The target is 7,8-dihydroneopterin aldolase from Opitutaceae, an enzyme of folate biosynthesis. The site is a patch of helices and loops, edged by a strand, and the binder is a nanobody of 118 residues. All the structures here are modeled, so every effect on binding is a prediction rather than a measurement.

Target sequence: MNARIHLRNMAFYGYHGHLTAENALGQRFQIDLTLTTDIARATKTDDLADTVDYVNIYAMCREVVEGAHVKLLETLAGRIMDRVLADFASVQKVEITIRKPSVPLPGVLDHVSLETSKSRE

Starting nanobody: QVKLEESGGGLVQAGGSLRLSCAASGSTSGLSYTGWFRQAPGKEREFVADIILSSGITYYADSVKGRFTIYRDNYKNTVYLQMNSLKPEDTAVYYCNAGDRDTRQRYWGQGTQVTVSS

Structure prediction before any mutation:
């Protein structure tokens, strides 16, 4: 029995980017996660230990985004997906979207985003 | 305010090892991470490694993975970068970096030169 657990629009302040101005001034990053997880045991035991603890996932995302800056969204996404799969054994697949709503470019748009996923294996 | 002071840089032959130290002083209780960046002449500053101070979890650039190890002492005031199997392309000024979660302040050391001769 699999479920999809969604964490939508987790917003953090970080310094990621390939531009020196991004690394100096920082910006808001918005993160969506969708976790495909096996819930068969939790539906029988009614035990928090048998399901994914979204409080811990939120805290982990904050730690990664608020760490030392990287250049690429792909690198940031990879760190988050790797942590989810390492720390939460019941998660079979993690899908992530990272949005930069305040990206510094000479133009007008709502945001730049990266969407990717990783499966256990 | 936080002050970061690097030490341990120098000249070493290819294949050799160095250990860099970053000592933090001042109002250090709010620091969430400490890490290392490096900058070679004519190149942009690049991430090397960091450690999350609350959890001890580490991240490495692919170019140094398996060769470099970041770790801290028990009191979280000094972070080390053990650099093994050094290559000429590791030649750079290495900067310690730390960030405070609550104030959003980021701190940089003055840098320490690492030179790897062939």
């Amino acid at each position: 029995m699999n479920a999809r657990i969604h964490l939508r629009n987790m917003a953090f302040y970080g310094y990621h980017g390939h531009l020196t101005a991004e690394n100096a001034l920082g910006q808001r990053f918005q993160i969506d996660l969708t976790l495909t997880t096996d819930i068969a045991r939790a539906t029988k035991t009614d035990d928090l230990a048998d399901t994914v603890d979204y409080v811990n996932i939120y805290a982990m995302c904050r730690e990664v985004v608020e760490g030392a800056h990287v250049k690429l969204l792909e690198t940031l996404a990879g760190r988050i997906m790797d942590r989810v799969l390492a720390d939460f054994a019941s998660v079979q697949k993690v899908e992530i979207t990272i949005r930069k709503p305040s990206v510094p470019l000479p133009g007008v748009l709502d945001h730049v985003s990266l969407e990717t996923s990783k499966s256990r294996e | 305010q936080v002050k970061l002071e690097e030490s341990g840089g120098g000249l070493v032959q290819a294949g050799g090892s160095l250990r860099l130290s970053c000592a933090a002083s001042g109002s250090t209780s709010g620091l969430s991470y400490t890490g290392w960046f490096r900058q070679a002449p004519g190149k942009e500053r690049e991430f090397v490694a960091d450690i999350i101070l609350s959890s001890g979890i580490t991240y490495y650039a692919d170019s140094v993975k398996g060769r470099f190890t970041i770790y801290r002492d028990n009191y979280k005031n000094t972070v080390y970068l053990q650099m093994n199997s050094l290559k000429p392309e590791d030649t750079a000024v290495y900067y310690c970096n730390a960030g405070d979660r609550d104030t959003r302040q980021r701190y940089w050391g003055q840098g320490t030169q690492v030179t790897v001769s062939s």

Residues are numbered sequentially along each chain, without an antibody numbering scheme. On the target, a helix carrying R62, E63, V64 and E66 runs into a loop containing G67, A68, H69 and K71. R79 and R83 sit on another helix, and Y13, Y15 and N23 make up the other flank of the site. The nanobody meets this surface with its three variable loops, CDR1 to CDR3, and part of its framework. Each round modifies the best design so far, called the incumbent.

## Round 1: I52F

The binder's I52, in CDR2, rests against the target's E63. With I52F, predicted binding improves over the incumbent, here the starting design.

The phenylalanine still touches E63 and also reaches the target's V64 and G67. A broad ring probably covers the end of this helix better, helped by the room that glycine leaves. The binder loses hydrogen bonds from S54 to E63 and from Y59 to R83, but the trade is favorable and F52 is carried forward.

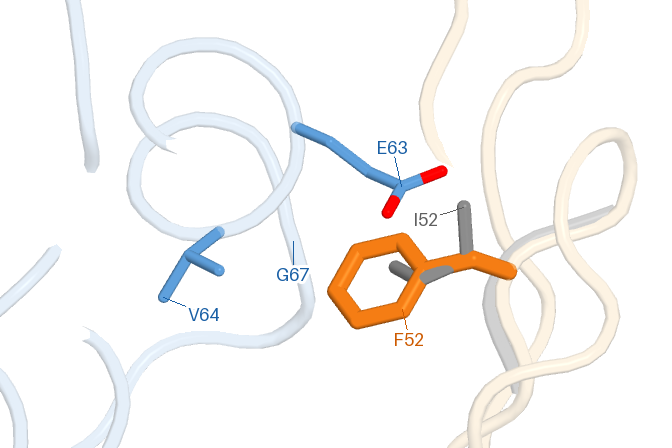
I52F beside the target's E63, V64 and G67, with the old side chain in gray, the new one in orange and target residues in blue. These views use one predicted model apiece and draw its polar contacts as dashes; the text goes by what most predictions agree on, which may be fewer bonds.

## Round 2: D50E+I57T+R106Y

In CDR2, D50 touches the target's A68 and hydrogen-bonds to its backbone, while I57 lies against R83. In CDR3, R106 packs against the target's Y15 and hydrogen-bonds to H69 and the backbone of N23. The binder with D50E+I57T+R106Y is predicted to outbind the incumbent.

E50 keeps the hold on A68 and adds a salt bridge to the target's R79, and T57 stays against R83. Y106 gives up the bond to N23 but lies against Y15 and H69, hydrogen-bonding to both the side chain and backbone of H69. This round alone cannot divide the credit, and all three substitutions are kept.

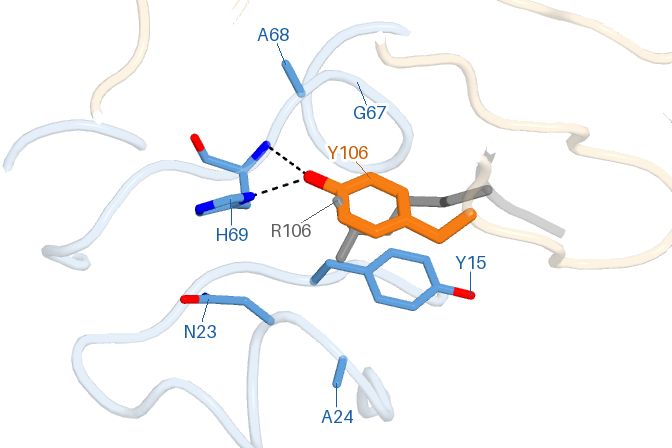
R106Y among the target's Y15, N23, A68 and H69.

## Round 3: E50D

E50D shortens the binder's glutamate, which links the target's A68 and R79, while keeping its charge. In the model, this change disfavors binding.

Aspartate preserves the A68 contacts but loses the salt bridge, and a restored hydrogen bond from the binder's Y59 to R83 does not make up for it. Glutamate's extra methylene appears to be what brings the charge within reach of R79. E50 stays.

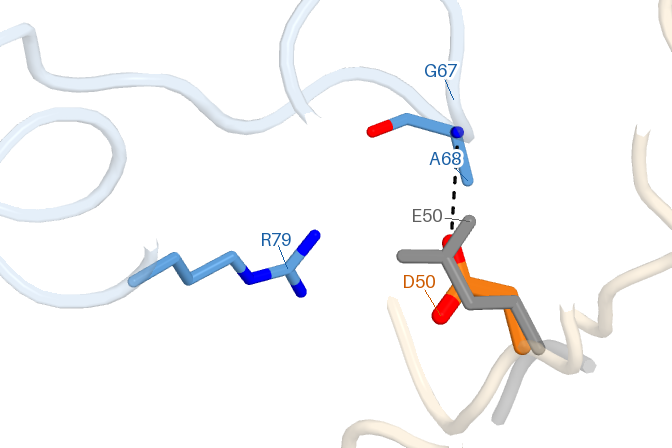
E50D near the target's G67, A68 and R79.

## Round 4: Y59H+Y106F

The binder's Y59 lies across the target's R79 and R83, and Y106 sits against Y15 and H69. The bottom line on Y59H+Y106F is much poorer predicted binding.

H59 touches and hydrogen-bonds to R79 but no longer reaches R83. F106, lacking a hydroxyl, keeps Y15 and loses its hold on H69. Leaving H69 without this polar partner is a plausible cost, though either substitution could be responsible. Neither is kept.

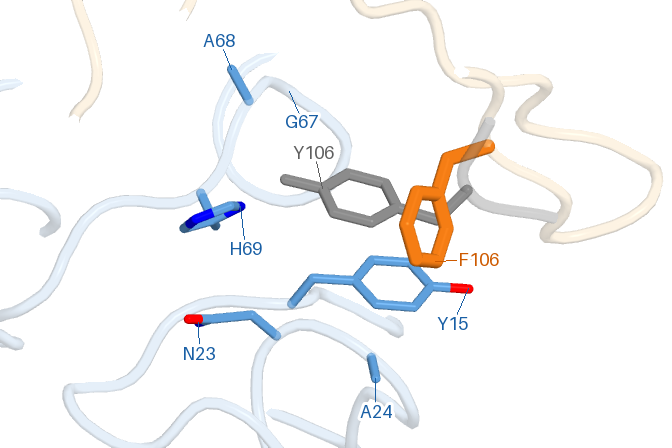
Y106F with the target's Y15, N23 and H69.

## Round 5: Y33W+Y59Q+R104Y

Y33, in CDR1, covers the target's E66, G67 and A68, and Y59 rests on R79 and R83. R104, in CDR3, touches the target's Y13 and makes a backbone hydrogen bond with Y15. Together, Y33W+Y59Q+R104Y make the nanobody bind far worse in the prediction.

The model finds no reliable placement, so there are no new contacts to read. Tryptophan may crowd the target's backbone around G67, but with three sites altered that is a guess. The incumbent stands.

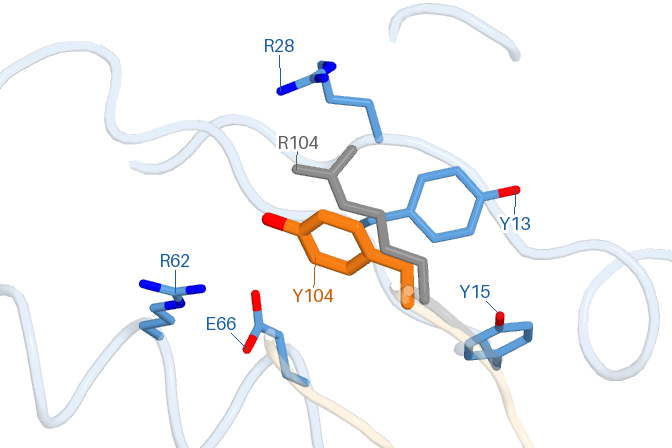
R104Y overlaid on the earlier pose, near the target's Y13, Y15 and R28.

## Round 6: Y33V+S55G+Y106L

Here the binder's rings over the target's E66 to A68 (Y33) and against Y15 and H69 (Y106) become aliphatic. S55 in CDR2, which hydrogen-bonds to the target's E63, loses its side chain. Under Y33V+S55G+Y106L, predicted binding deteriorates sharply.

No dependable pose emerges. Valine and leucine offer neither a flat face nor a polar tip, and glycine may loosen CDR2, so several causes are possible. The set is dropped.

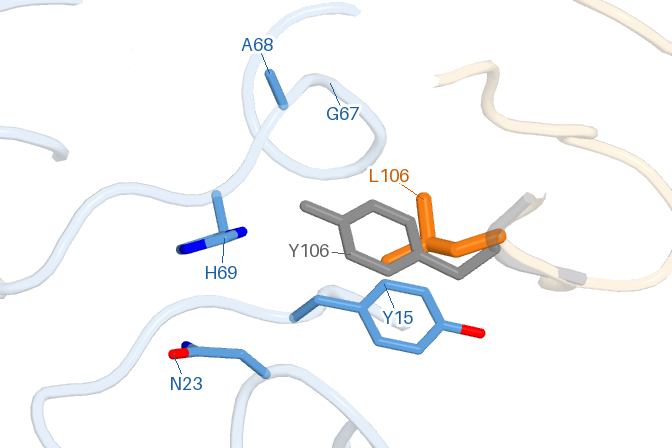
Y106L overlaid on the earlier pose, with the target's Y15, N23 and H69.

## Round 7: Y33S+S55G+R101N

The binder's Y33 covers the target's E66 to A68, S55 bonds to E63, and R101 in CDR3 sits close to the like-charged R62. The variant with Y33S+S55G+R101N is predicted to fall far short of the incumbent.

Its position on the target is uncertain. Asparagine should remove the repulsion from R62, but any benefit may be swamped by losing the ring at 33 or the hydroxyl at 55. Nothing is carried forward.

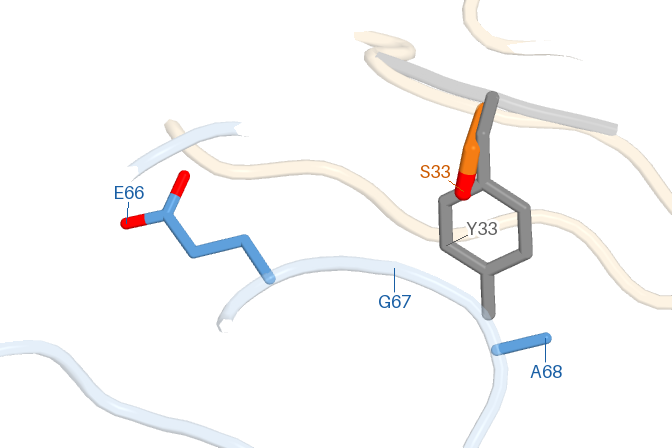
Y33S overlaid on the earlier pose, against the target's E66, G67 and A68.

## Round 8: Y59L

Y59L puts a smaller, nonpolar side chain where the binder's tyrosine meets the target's R79 and R83. Its influence on predicted binding is roughly neutral.

Leucine only grazes R79. Elsewhere, the binder's F52 slips off G67 while R101 settles against R62 and E66. Either those shifts balance out or the tyrosine's packing contributes little. With no clear gain, Y59 remains.

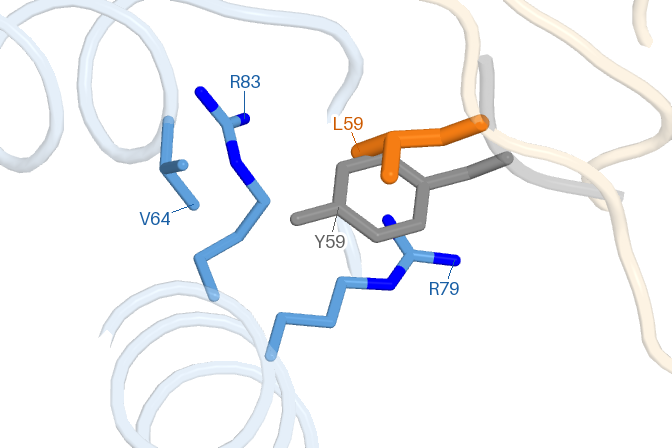
Y59L near the target's V64, R79 and R83.

## Round 9: F52L

In the incumbent, the binder's F52 lies against the target's E63 and G67. For F52L, the prediction comes down to much poorer binding.

The complex can no longer be modeled with confidence. Leucine is also hydrophobic, so the result suggests that the size and flat shape of the ring matter here. F52 is retained.

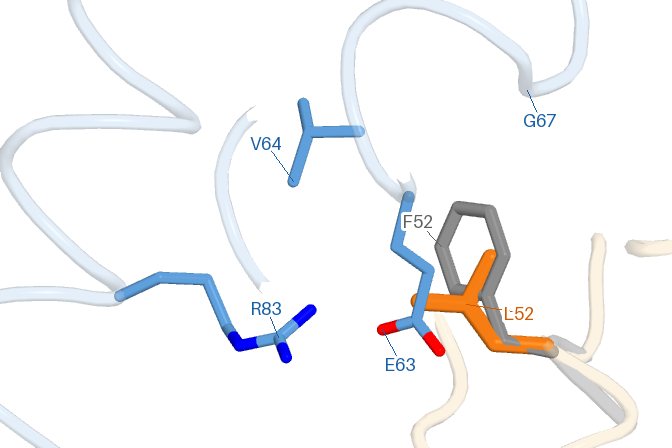
F52L overlaid on the earlier pose, with the target's E63, V64 and G67.

## Round 10: T57E

The binder's T57 touches the target's R83, and T57E places a negative charge there. The substitution makes the nanobody a far worse binder in the model.

No convincing pose is found. Pairing with R83 looks attractive on paper, but the target's acidic E63 and D87 are also nearby and may repel a glutamate. The binder keeps T57.

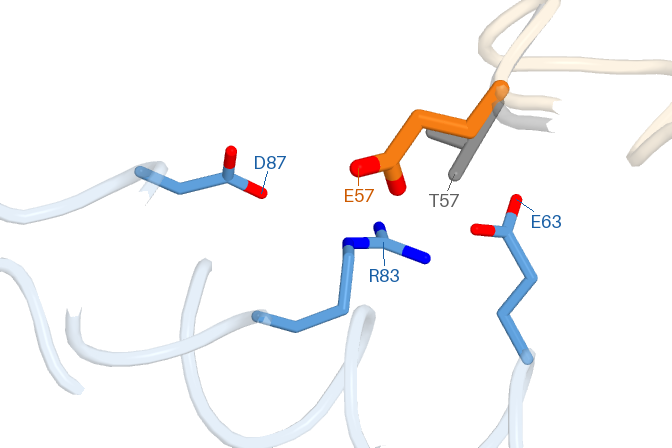
T57E overlaid on the earlier pose, among the target's E63, R83 and D87.

## Round 11: Y33K+Y59N+Y106H

Three binder tyrosines change: Y33 over the target's E66 to A68, Y59 on R79 and R83, and Y106 against Y15 and H69. With Y33K+Y59N+Y106H, predicted binding drops steeply.

The nanobody adopts a different pose. K33 now touches the target's Y15 and bonds to the backbone of N23, N59 touches A68 and bonds to the backbone of H69, and H106 lands on L25. These contacts apparently cannot replace the original aromatic packing, and the variant is set aside.

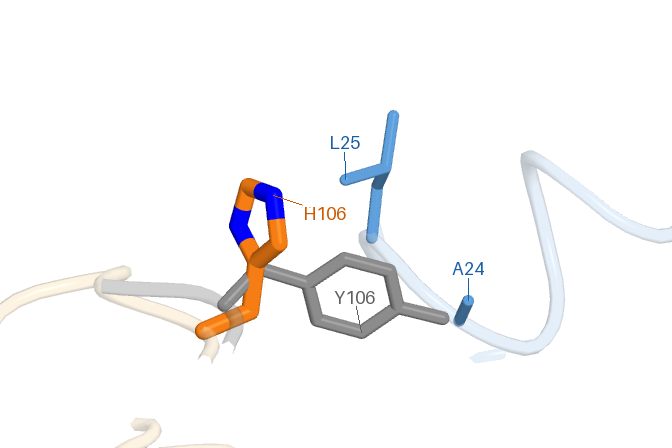
Y106H near the target's A24 and L25, with the earlier binder overlaid on the variant's pose.

## Round 12: Y33F+F52L+Y106P

The binder's Y33 and F52 both border the target's G67, while Y106 holds Y15 and H69. The nanobody with Y33F+F52L+Y106P is predicted to underperform the incumbent by a wide margin.

It has no trustworthy pose. F52L did this much damage alone, and proline could add to it by constraining CDR3 and removing the hydrogen bonds to H69. The result therefore says little about Y33F. All three are discarded.

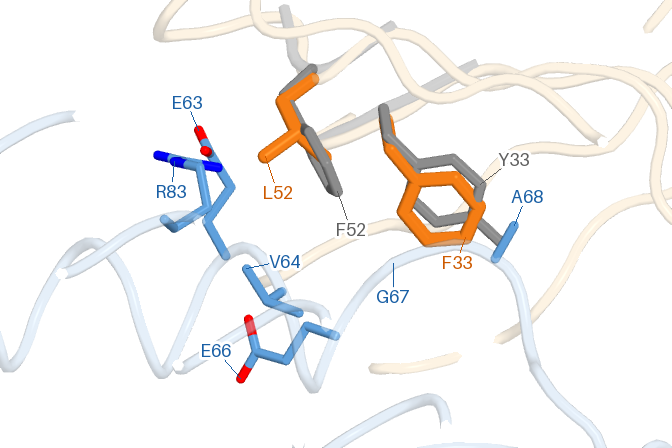
F52L and Y33F overlaid on the earlier pose, along the target's E63, V64, E66, G67 and A68.

## Round 13: F52I

F52I returns the starting isoleucine to the binder position that faces the target's E63 and G67. This strongly disfavors binding in the prediction.

As with leucine, the model cannot settle on a placement, again pointing to a need for the ring. The starting design did dock with I52, so the round 2 substitutions may have increased the reliance on phenylalanine, though the contacts do not show how. F52 stays.

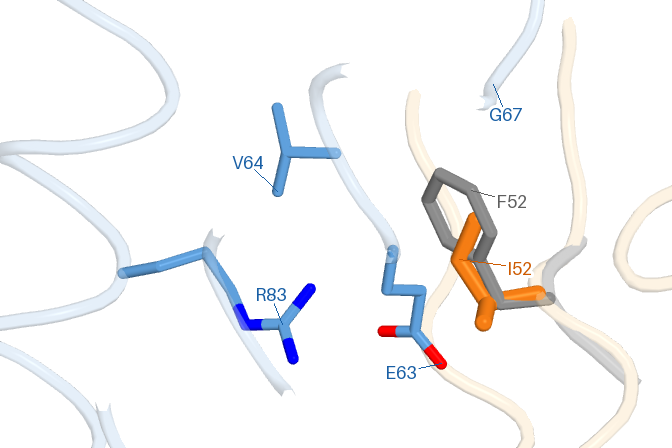
F52I overlaid on the earlier pose, beside the target's E63, V64 and G67.

## Round 14: E50M+N97R

The binder's E50 engages the target's A68 and R79, while N97 at the base of CDR3 only brushes A68. The verdict on E50M+N97R is much weaker predicted binding.

No reliable complex results. Methionine cannot form the salt bridge, and arginine may be too bulky so close to the target's loop. Either could contribute, and the incumbent is unchanged.

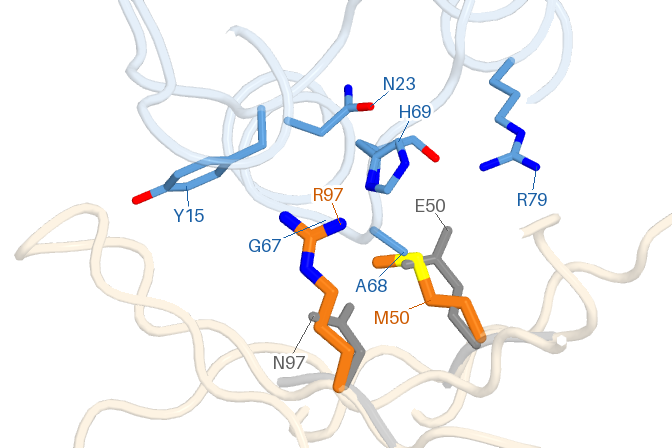
E50M and N97R overlaid on the earlier pose, around the target's A68, H69 and R79.

## Round 15: Y106R

Y106R restores the starting arginine where the binder's tyrosine meets the target's Y15 and H69. The model has it binding about as well as the incumbent.

Arginine packs against Y15, hydrogen-bonds to H69 and recovers the bond to the backbone of N23. Both residues can apparently combine packing with polar contact to H69. Together with round 3, this points to D50E as a likelier source of the round 2 gain than R106Y, although I57T remains untested alone. Y106 is kept.

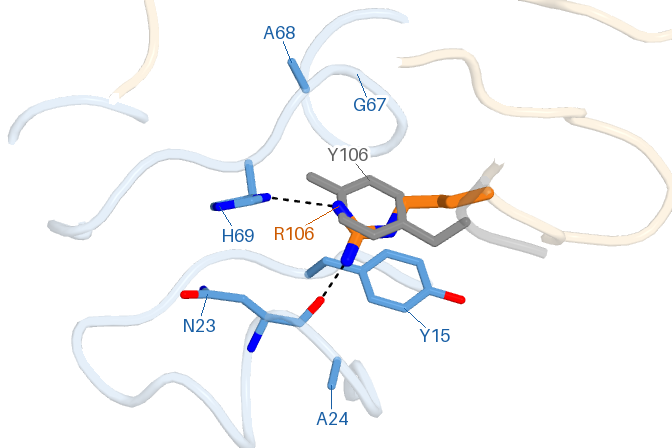
Y106R among the target's Y15, N23 and H69.

## Round 16: Y33F+Y59W

The binder's Y33, over the target's E66 to A68, loses its hydroxyl, and Y59, on R79 and R83, gains a larger ring. With Y33F+Y59W, predicted binding improves over the incumbent.

F33 covers the same residues as before, suggesting that the hydroxyl is dispensable. W59 packs against R79 alone, where its broad indole may suit the arginine's flat, charged end. The binder's R101 also gains contact with R62, while F52 loses G67. Neither substitution is isolated, so the gain belongs to the pair, and both are carried forward.

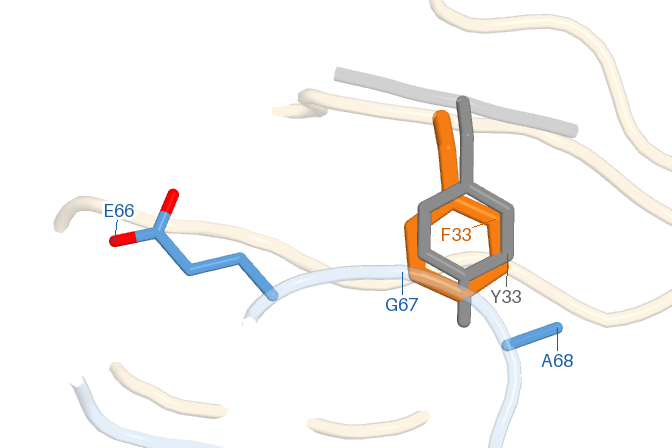
Y33F over the target's E66, G67 and A68.

## Round 17: R101G

The binder's R101 now touches the target's R62 and E66, forming a salt bridge with E66 but sitting near R62's positive charge. The binder with R101G is predicted to outbind the incumbent.

Glycine makes only glancing contact, and the binder's Y106 loses a contact with N23. However, the neighboring D102 now forms a salt bridge with the target's R62. Removing the arginine probably relieves repulsion and gives CDR3 the room or flexibility to make that pairing. G101 joins the incumbent.

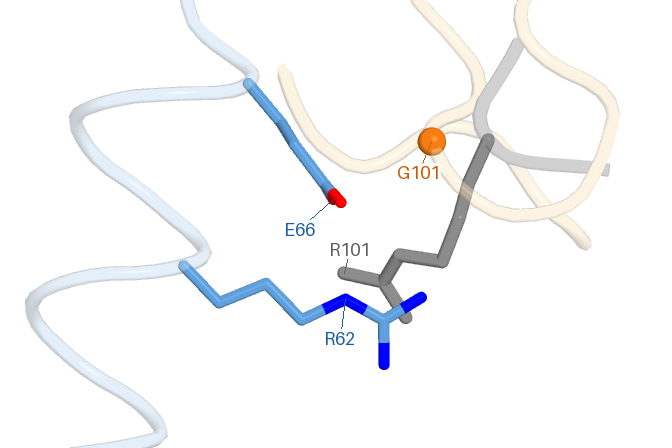
R101G beside the target's R62 and E66.

## Round 18: F33W+G101I

F33W+G101I adds bulk at two binder positions: F33 over the target's E66 to A68, and G101, which just skims R62 and E66. The pair strongly disfavors modeled binding.

The pose becomes uncertain, as it did when tryptophan occupied position 33 in round 5. Crowding around E66 is plausible, but isoleucine could also restrict CDR3, and neither is tested alone. Both are rejected.

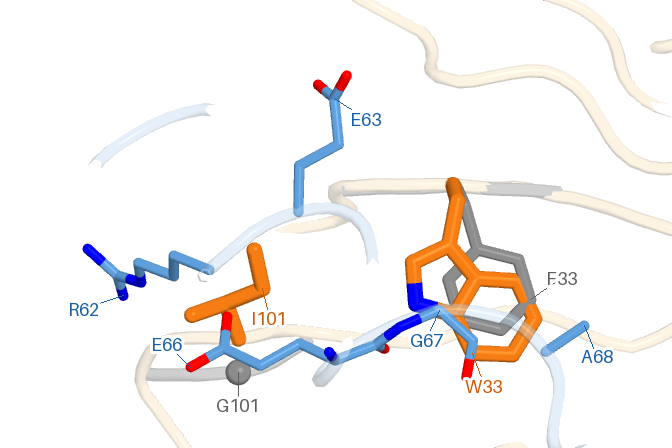
F33W and G101I overlaid on the earlier pose, near the target's R62, E66, G67 and A68.

## Round 19: S54R+G101K

The binder's S54, in CDR2, has no stable contact with the target, and G101 lightly touches R62 and E66. On balance, S54R+G101K gives poorer predicted binding.

R54 only grazes the target's E63, and K101 does no more with R62 and E66. The salt bridge from the binder's D102 to R62 disappears. The binder's R104 also ends up near the target's like-charged R28, while Y106 regains N23. The added positive charges seem to find no good partners while disturbing a useful pairing, so neither is kept.

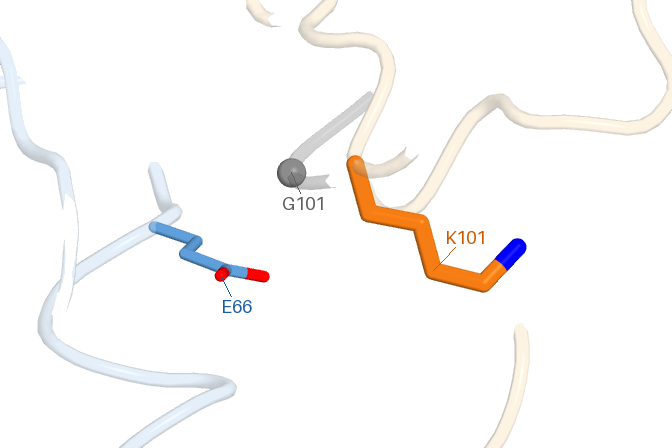
G101K near the target's E66.

## The best design

The best design overall comes from round 17 and carries Y33F+D50E+I52F+I57T+Y59W+R101G+R106Y. It is predicted to bind far better than the starting nanobody, and its interface is modeled with confidence.

Final nanobody: QVKLEESGGGLVQAGGSLRLSCAASGSTSGLSFTGWFRQAPGKEREFVAEIFLSSGTTWYADSVKGRFTIYRDNYKNTVYLQMNSLKPEDTAVYYCNAGDGDTRQYYWGQGTQVTVSS

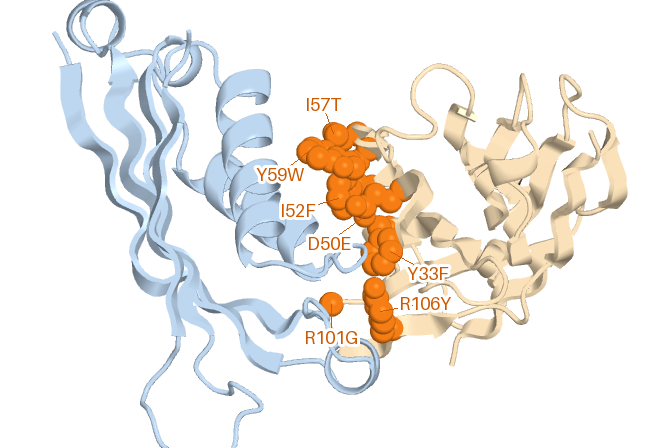
The final complex, with the target in pale blue, the binder in pale orange and side chains that differ from the start as orange spheres.

## What this target wants

The predictions favor aromatic cover around the target's E63 to H69. The binder's F52 against E63 and V64 is the best-supported case, since both aliphatic replacements do badly. Position 33 works with phenylalanine or tyrosine over E66 to A68. The framework's F37, F47 and W108 complete the cover on A68 and H69, and E44 pairs with K71, though none of these four is varied.

For the target's arginines, the predictions favor acids that can reach them: glutamate at binder position 50 for R79, and D102 for R62, helped by glycine at 101. Position 106 suits tyrosine or arginine, which both pack against Y15 and hydrogen-bond to H69. Position 59 tolerates leucine as well as tyrosine, and tryptophan there is part of a favorable pair. The best design also keeps S55 bonded to E63, T57 against R83, and R104 alongside Y13 and Y15.

The models argue against losing the ring at 52, shortening the acid at 50 or putting glutamate at 57. Positive charge at 101 also looks unfavorable. More tentatively, because these changes only appear in combinations, the predictions discourage tryptophan or non-aromatic residues at 33, and side chains at 106 that give up the hydrogen bonding to H69.